Designing a minibinder against ribosomal protein bL9

The surface this binder covers lies in the C-terminal part of large ribosomal subunit protein bL9, from Pseudomonadota. It is assembled from loops, a little strand and short stretches of helix, and it mixes hydrophobic, polar and charged side chains. Every structure and binding outcome here comes from a model, and none has been measured.

Target sequence: MNVILLERVKNLGDLGDTVKVTPGYGRNYLLPKGIALPATEGNRKVFETRKAELVKKSQDSLNAAKIRAEKIGGKSVTVKALAAEEGKLYGSVGPAEIVRAAEAAGIEVHKAELDLVDGPIRSIGSYDVIVRLHGEVETSLTVVVVEEKAA

Starting binder sequence: SKLKAALEELLARKYPDFVDDLQELIELLQEYRDGGGTFDEDQREHYRDLVRDMENIIADMEEIIEAIRA

This is the structural model for those sequences.
Amino acid sequence: MNVILLERVKNLGDLGDTVKVTPGYGRNYLLPKGIALPATEGNRKVFETRKAELVKKSQDSLNAAKIRAEKIGGKSVTVKALAAEEGKLYGSVGPAEIVRAAEAAGIEVHKAELDLVDGPIRSIGSYDVIVRLHGEVETSLTVVVVEEKAA
Amino acid sequence: SKLKAALEELLARKYPDFVDDLQELIELLQEYRDGGGTFDEDQREHYRDLVRDMENIIADMEEIIEAIRA
């Protein structure tokens, strides 16, 4: 039987694909779970309405992420941190500290978007941090950790 | 006094973050019980993120404690 996928199905196809499946797999799993529609002309029209809506939402999300990436990319934020004589931090600088510094600099980022590949920053220096804004959009933010002098 | 300031910063910021992570972990464990003793992929990723954040805060605490003892 032929069915129209309403979501990606591993080893079968992507959203919107019309695929041929065994009648048992279709009738006992794909259709009852709402994963697919029977490949009829009426259901094709229903899918095309849903597809257009989903594609538009996905494109709008992607475009919004690209705009944010342009605003963030190539920028730097400064984090003041207490350090020992050798430049080793007391503690570390992680996503929370970076978000606070970015907010003070007028840069919008969130903790979940920051990827510190090597873990929290533990020394004075300049570090490039990956900012993941979308599954297909990432950029970088330069984090400059400087010594804060005790008052 | 740098060490005192580092301890004060730990207590003012990282300790509350740890408490928040712990509270979120408790809520996640309640979802585990209510869901029949399983996590889905989103809950498992959330669990991993909480544990990682808490472990990093513990490491910061240990470093400051070691500096106090020195």

The binder has 70 residues and two main helices, and at the outset the model cannot place it reliably on the target. Each mutant is built from and compared with the template, meaning the best design so far. Mutations are always in the binder, and target residues are identified as such.

What happens with Asp53→Phe and Glu63→Tyr, both in helix 2?

Result: Computed binding goes down. Two acids give way to aromatic rings, but the binder has no dependable placement before or after. The loss cannot be traced to a contact or to either mutation alone.

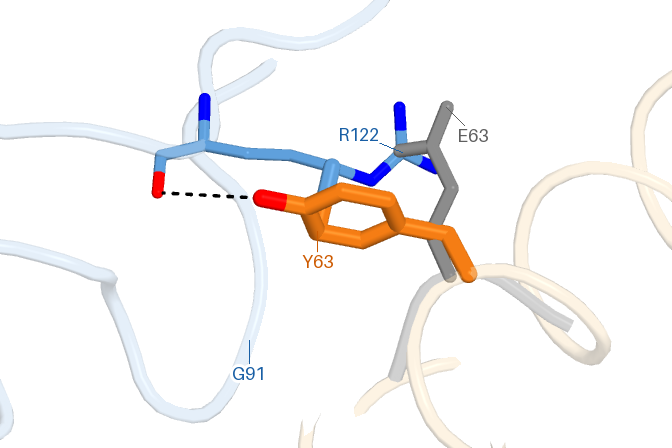
Glu63→Tyr near target Gly91 and Arg122, with the old binder laid onto the new pose; in close-ups the old side chain is gray, the new one orange and target residues blue. These views use one predicted model apiece and draw its polar contacts as dashes; some don't hold up in repeat predictions, and the text doesn't count them.

How does the binder fare with Asp17→Pro in helix 1 and Asp60→Leu in helix 2?

Result: The pair is predicted to be deleterious. Proline can disturb a helix, and leucine offers neither charge nor side-chain hydrogen bonds, but with the pose still uncertain these are only possible causes.

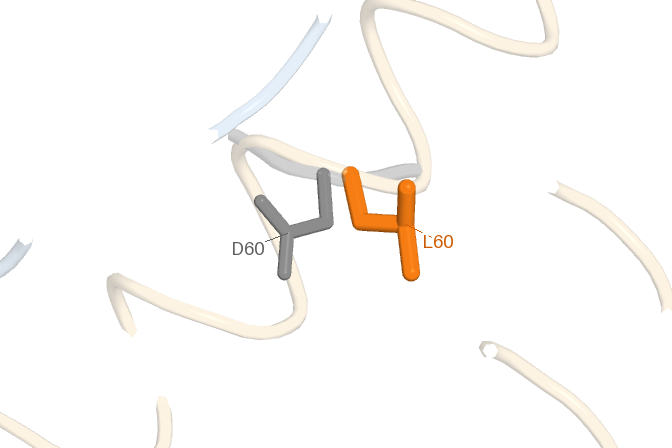
Asp60→Leu, with the old binder laid onto the new pose and no target residue near enough to draw.

What about Asp60→Ala with Glu63→Asp?

Result: Predicted affinity falls. One acid on helix 2 is removed and its neighbor a turn away is shortened. The binder remains without a settled position, so contacts offer no explanation.

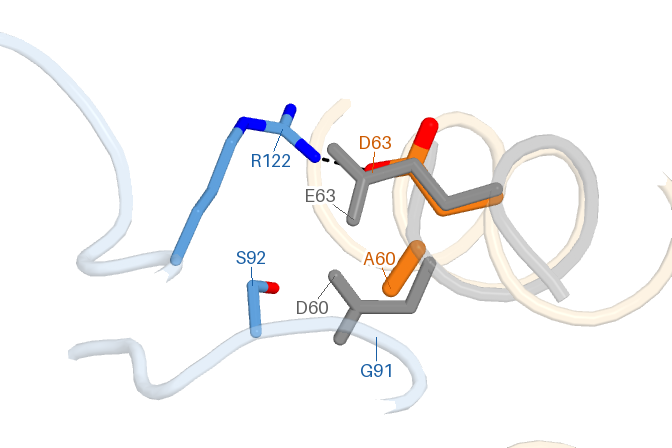
Asp60→Ala and Glu63→Asp near target Gly91, Ser92 and Arg122, with the old binder laid onto the new pose.

What does Glu63→Asp do on its own?

Result: It gives a predicted loss, even without a change at position 60. The charge is preserved, so aspartate's shorter reach or weaker helix preference may matter, though there is no reliable pose to check.

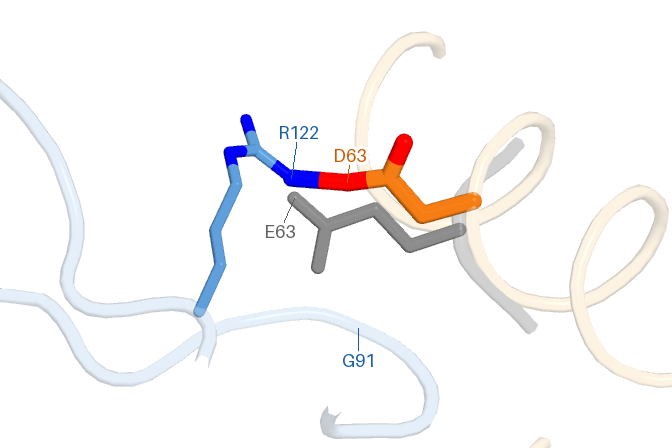
Glu63→Asp near target Gly91 and Arg122, with the old binder laid onto the new pose.

What is the effect of Asp17→Gln?

Result: The mutation is computed to be unfavorable. Glutamine keeps this helix 1 position polar while removing its negative charge. The binder's placement stays unresolved.

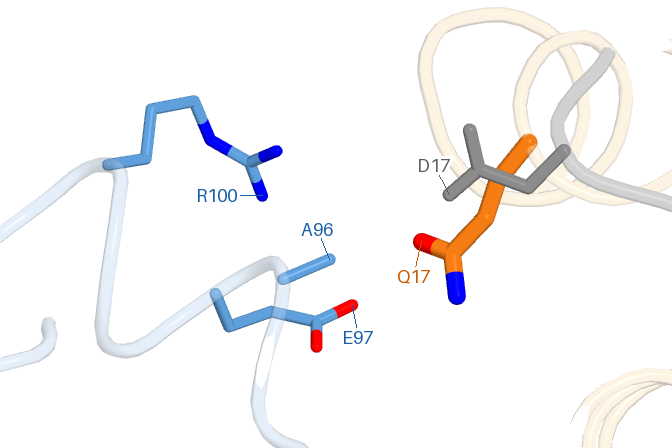
Asp17→Gln with target Ala96, Glu97 and Arg100.

How does Asp53→Val compare with the template?

Result: Computed binding goes down. Valine is hydrophobic and branches close to the backbone, which tends to suit helices poorly, but no trustworthy contacts show whether that is the cause.

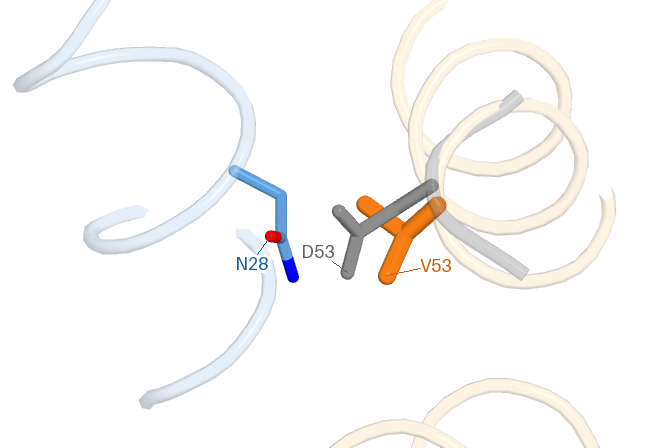
Asp53→Val near target Asn28, with the old binder laid onto the new pose.

What follows from combining Ala59→Phe with Glu63→Asp?

Result: This is a predicted loss, and the pose remains uncertain. Glu63→Asp is already computed to be unfavorable alone, and the added ring on helix 2 is not enough to bring the mutant level with the template.

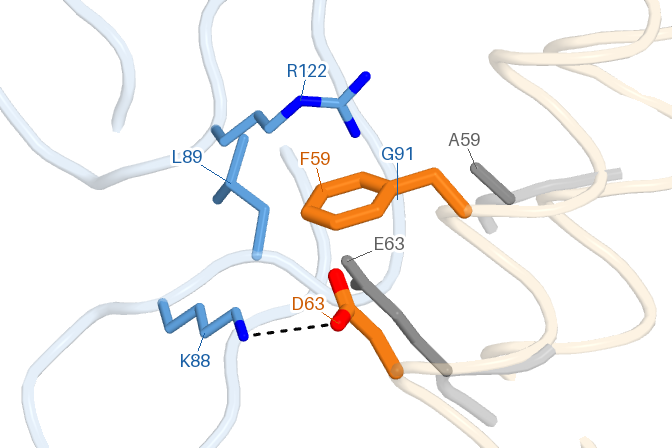
Ala59→Phe and Glu63→Asp with target Lys88, Leu89, Gly91 and Arg122.

What happens with Arg13→Tyr in helix 1?

Result: Predicted affinity falls. A flexible, positive side chain becomes a bulky, neutral ring, and the model still finds no convincing place for the binder.

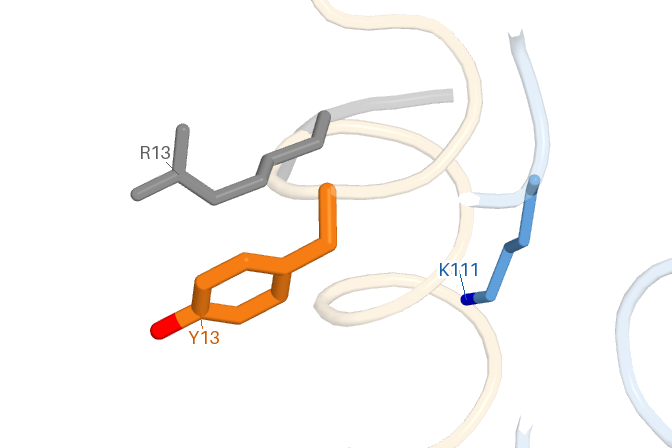
Arg13→Tyr near target Lys111, with the old binder laid onto the new pose.

What does Asp60→Arg do?

Result: The charge reversal is predicted to be deleterious. This may mean that position 60 prefers an acid or a short side chain, but the pose is too uncertain to say.

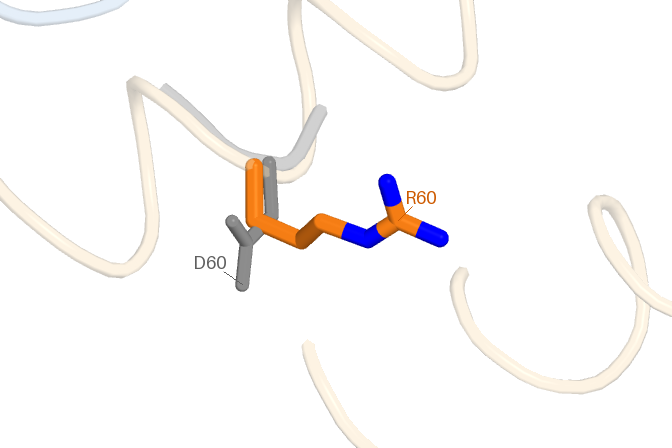
Asp60→Arg, with the old binder laid onto the new pose and no target residue near enough to draw.

How does Asn56→His fare in helix 2?

Result: Computed binding goes down. Histidine can form hydrogen bonds as asparagine does, but with a larger, rigid ring. Neither version docks reliably, leaving the cause open.

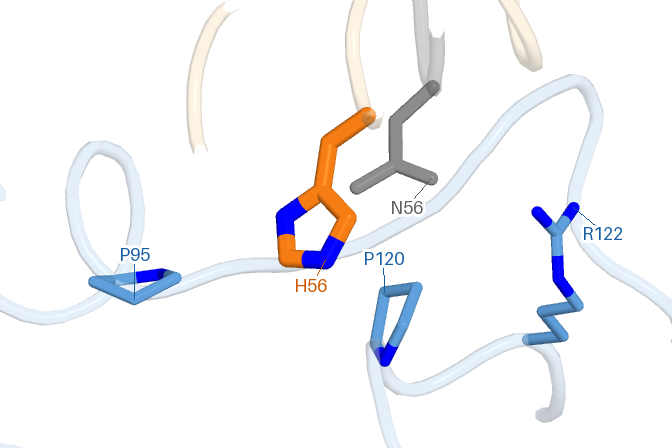
Asn56→His with target Pro95, Pro120 and Arg122.

What about Asp17→Thr?

Result: It is computed to be unfavorable, again without a settled pose. Threonine and glutamine differ in size and shape, yet both do worse than aspartate here, which suggests that the negative charge is useful.

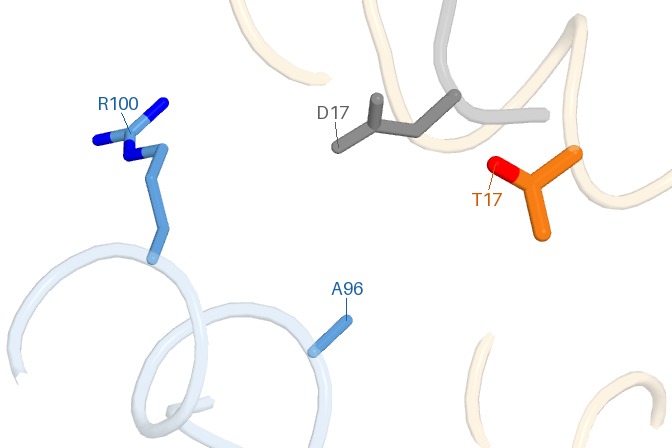
Asp17→Thr with target Ala96 and Arg100.

What is the effect of Arg13→Gln?

Result: Predicted affinity rises. The binder now takes a defined pose, in which Gln13 hydrogen-bonds to target Arg100. An arginine here would plausibly be repelled by that residue, whereas a neutral amide can accept a hydrogen bond from it. Tyrosine also removes the charge and does worse, so the size and chemistry of the replacement seem to matter too. This mutant becomes the template.

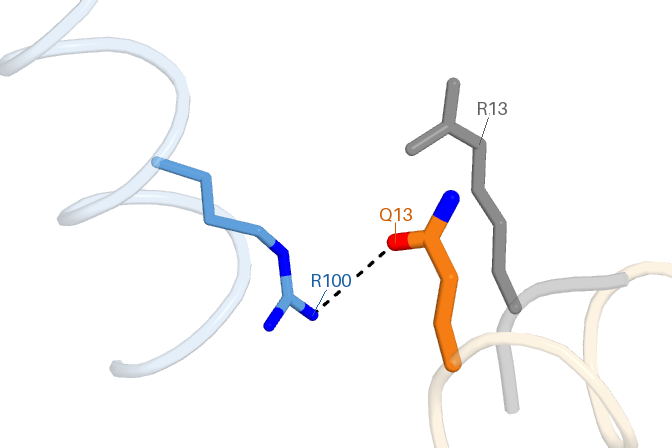
Arg13→Gln with target Arg100.

What happens with Arg44→Glu and Arg69→Leu, both in helix 2?

Result: Computed binding goes up sharply. Neither position holds a steady contact with the target before or after, yet the pose shifts. Binder Lys2 gives up its packing against target Tyr90, its hydrogen bond to the backbone of target Ala83 and its salt bridge with target Glu147. In exchange, binder Ala6 and Leu10 settle against target Leu82, and binder Leu7 against target Tyr90.

The hydrophobic face of helix 1 thus covers a hydrophobic patch, a likely source of the predicted gain. The mutations presumably act indirectly, through overall charge or the binder's own structure, and their shares cannot be separated. Both join Gln13 in the new template.

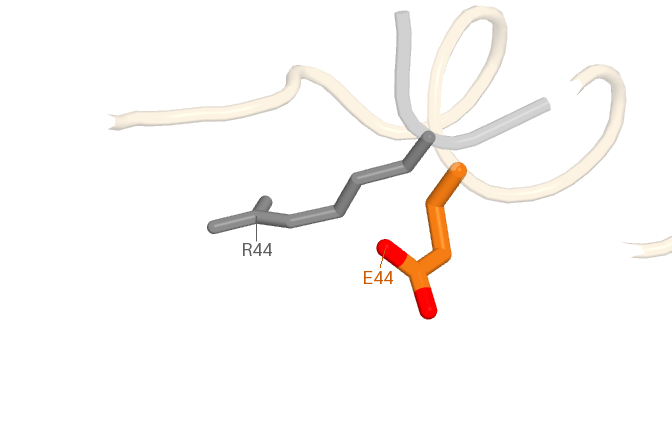
Arg44→Glu, with no target residue near enough to draw.

How does Ile58→Ala in helix 2 fare?

Result: It brings a large predicted loss. Neither side chain steadily touches the target, but binder Ala6, Leu7 and Leu10 lose their packing on target Leu82 and Tyr90. Binder Gln13 regains a hydrogen bond to target Arg100, which does not compensate. Ile58 may support the packing between the binder's helices, and so help present helix 1 to the target.

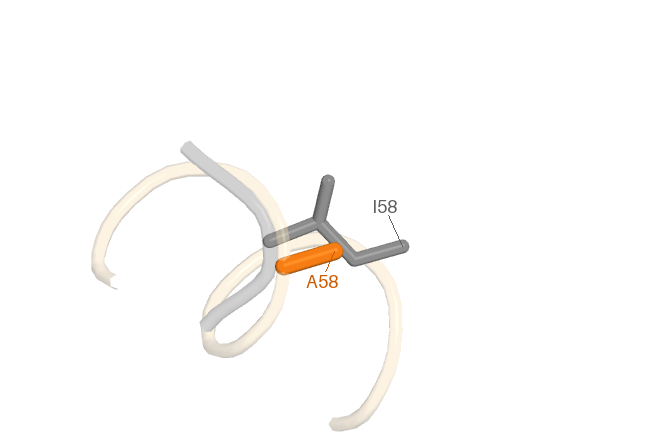
Ile58→Ala, with no target residue near enough to draw.

What does Asp60→Asn do?

Result: Predicted affinity falls steeply. Asp60 packs against target Gly91 and Ser92, hydrogen-bonds to both the backbone and side chain of Ser92, and forms a salt bridge with target Arg122. Asparagine keeps all of this except the salt bridge, and binder Glu63 also loses its hydrogen bond to the backbone of target Gly91. Since the two side chains are nearly the same shape, charge is the likely difference.

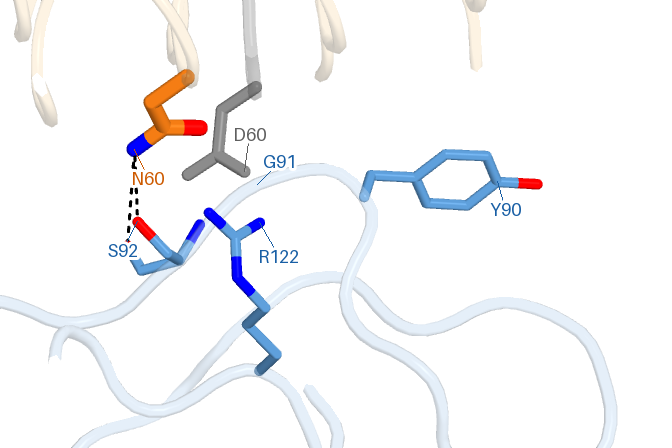
Asp60→Asn with target Tyr90, Gly91, Ser92 and Arg122.

What follows from Lys14→Arg together with Asp17→Val in helix 1?

Result: The pair is predicted to be strongly deleterious, and the binder no longer has a reliable pose. In the template, Lys14 hydrogen-bonds to the backbone of target Ser92 and forms a salt bridge with target Glu97. Asp17 rests on target Ala96 and pairs with target Arg100, despite lying near the like-charged Glu97. Valine cannot make that salt bridge, which fits the earlier results at position 17, but either mutation could contribute.

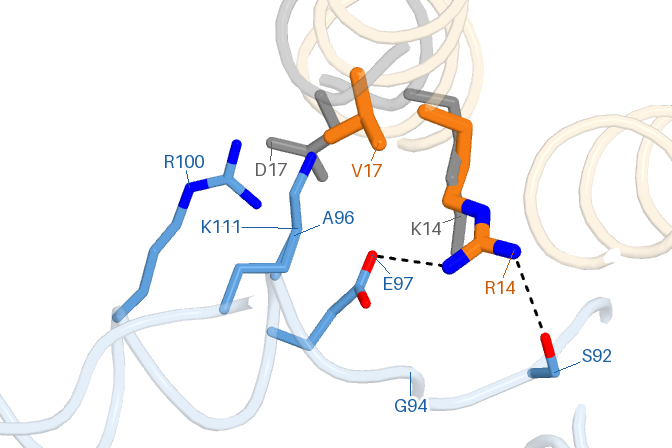
Lys14→Arg and Asp17→Val with target Ser92, Ala96, Glu97 and Arg100.

What about Lys14→Arg with Asp20→Glu, also in helix 1?

Result: Computed binding goes down markedly. Arg14 keeps the lysine's links to target Ser92 and Glu97, but brings its positive charge close to target Arg100. Glu20 makes a salt bridge with target Lys111, which Asp20 only grazes. Repulsion at position 14 may outweigh the new bridge. Both mutants carrying Arg14 do much worse, although it is never tested alone.

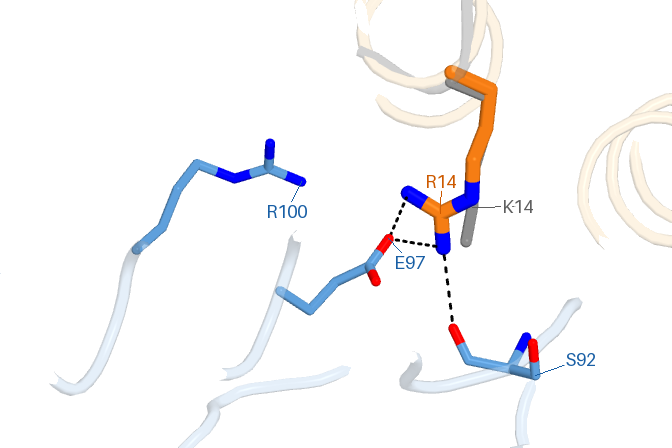
Lys14→Arg with target Ser92, Glu97 and Arg100.

What is the effect of Asn56→Leu?

Result: The mutation is computed to be highly unfavorable. Leucine packs against target Pro120 as asparagine does, while on the other helix binder Glu24 loses its salt bridge with target Lys111. The local contacts do not explain so large a change. Histidine also does worse in the starting design, so a small polar residue may fit best.

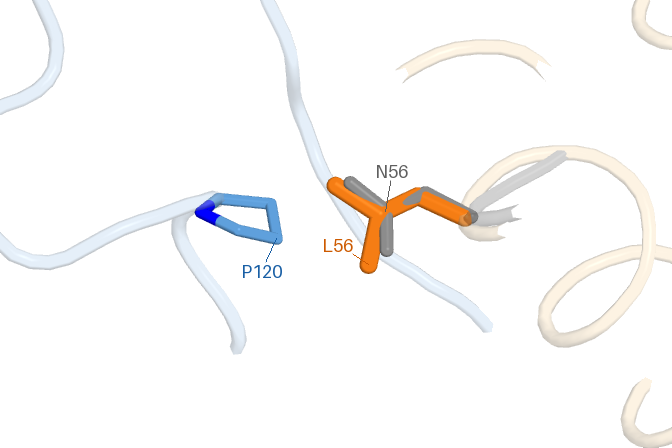
Asn56→Leu near target Pro120, with the old binder laid onto the new pose.

How does Asp60→Gln compare with the template?

Result: This is a large predicted loss. Aspartate's contacts with target Gly91, Ser92 and Arg122 give way to an uncertain pose. Glutamine lacks the charge, as asparagine does, and its extra length may also spoil the fit against the Ser92 loop.

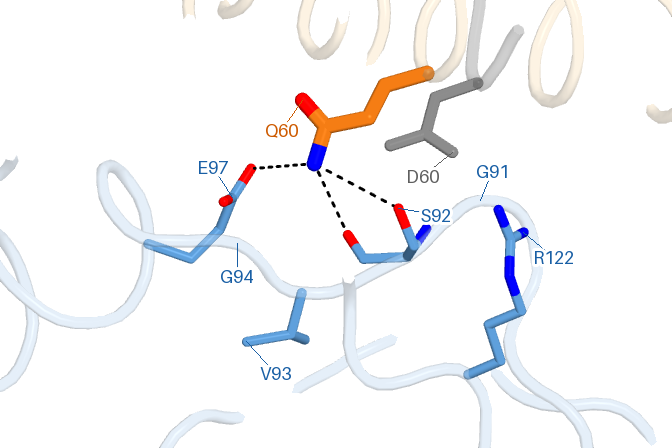
Asp60→Gln with target Gly91, Ser92, Glu97 and Arg122.

The best design overall carries Arg13→Gln, Arg44→Glu and Arg69→Leu. Its predicted affinity is far above that of the start, and its interface is modelled with confidence.

Its sequence: SKLKAALEELLAQKYPDFVDDLQELIELLQEYRDGGGTFDEDQEEHYRDLVRDMENIIADMEEIIEAILA

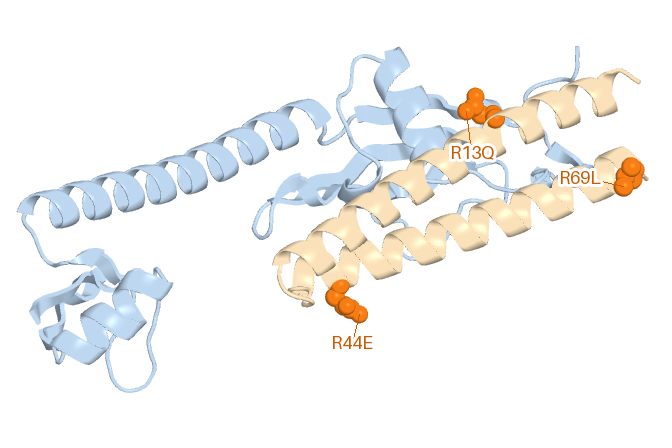
The whole final complex, with the target pale blue, the binder pale orange and the side chains that differ from the start as orange spheres.

The predictions favor a binder that covers target Leu82 and Tyr90 with hydrophobic side chains. Binder Leu3, Ala6, Leu7 and Leu10 do this from helix 1, joined by Ala67 from helix 2. Further along helix 1, they favor a neutral amide at position 13 lying against target Arg100, Lys14 reaching target Ser92 and Glu97, and Asp17 paired with target Arg100. Binder Asp21 and Glu24 form salt bridges with target Lys111, though neither is tested by mutation.

On helix 2, the clearest computed preference is for aspartate at position 60, short enough to fit against target Gly91 and Ser92 and charged to meet target Arg122. Around it, the predictions favor keeping Glu63 at the backbone of target Gly91, Asn56 on target Pro120 and Asp53 on target Pro95. Away from the interface, they favor a bulky Ile58 and the pairing of Glu44 with Leu69.

The models argue against neutralizing Asp17 or Asp60, shrinking Ile58 and, more tentatively, placing an arginine near target Arg100. They also suggest that an added hydrogen bond or salt bridge is a poor bargain if it costs hydrophobic packing or brings like charges together.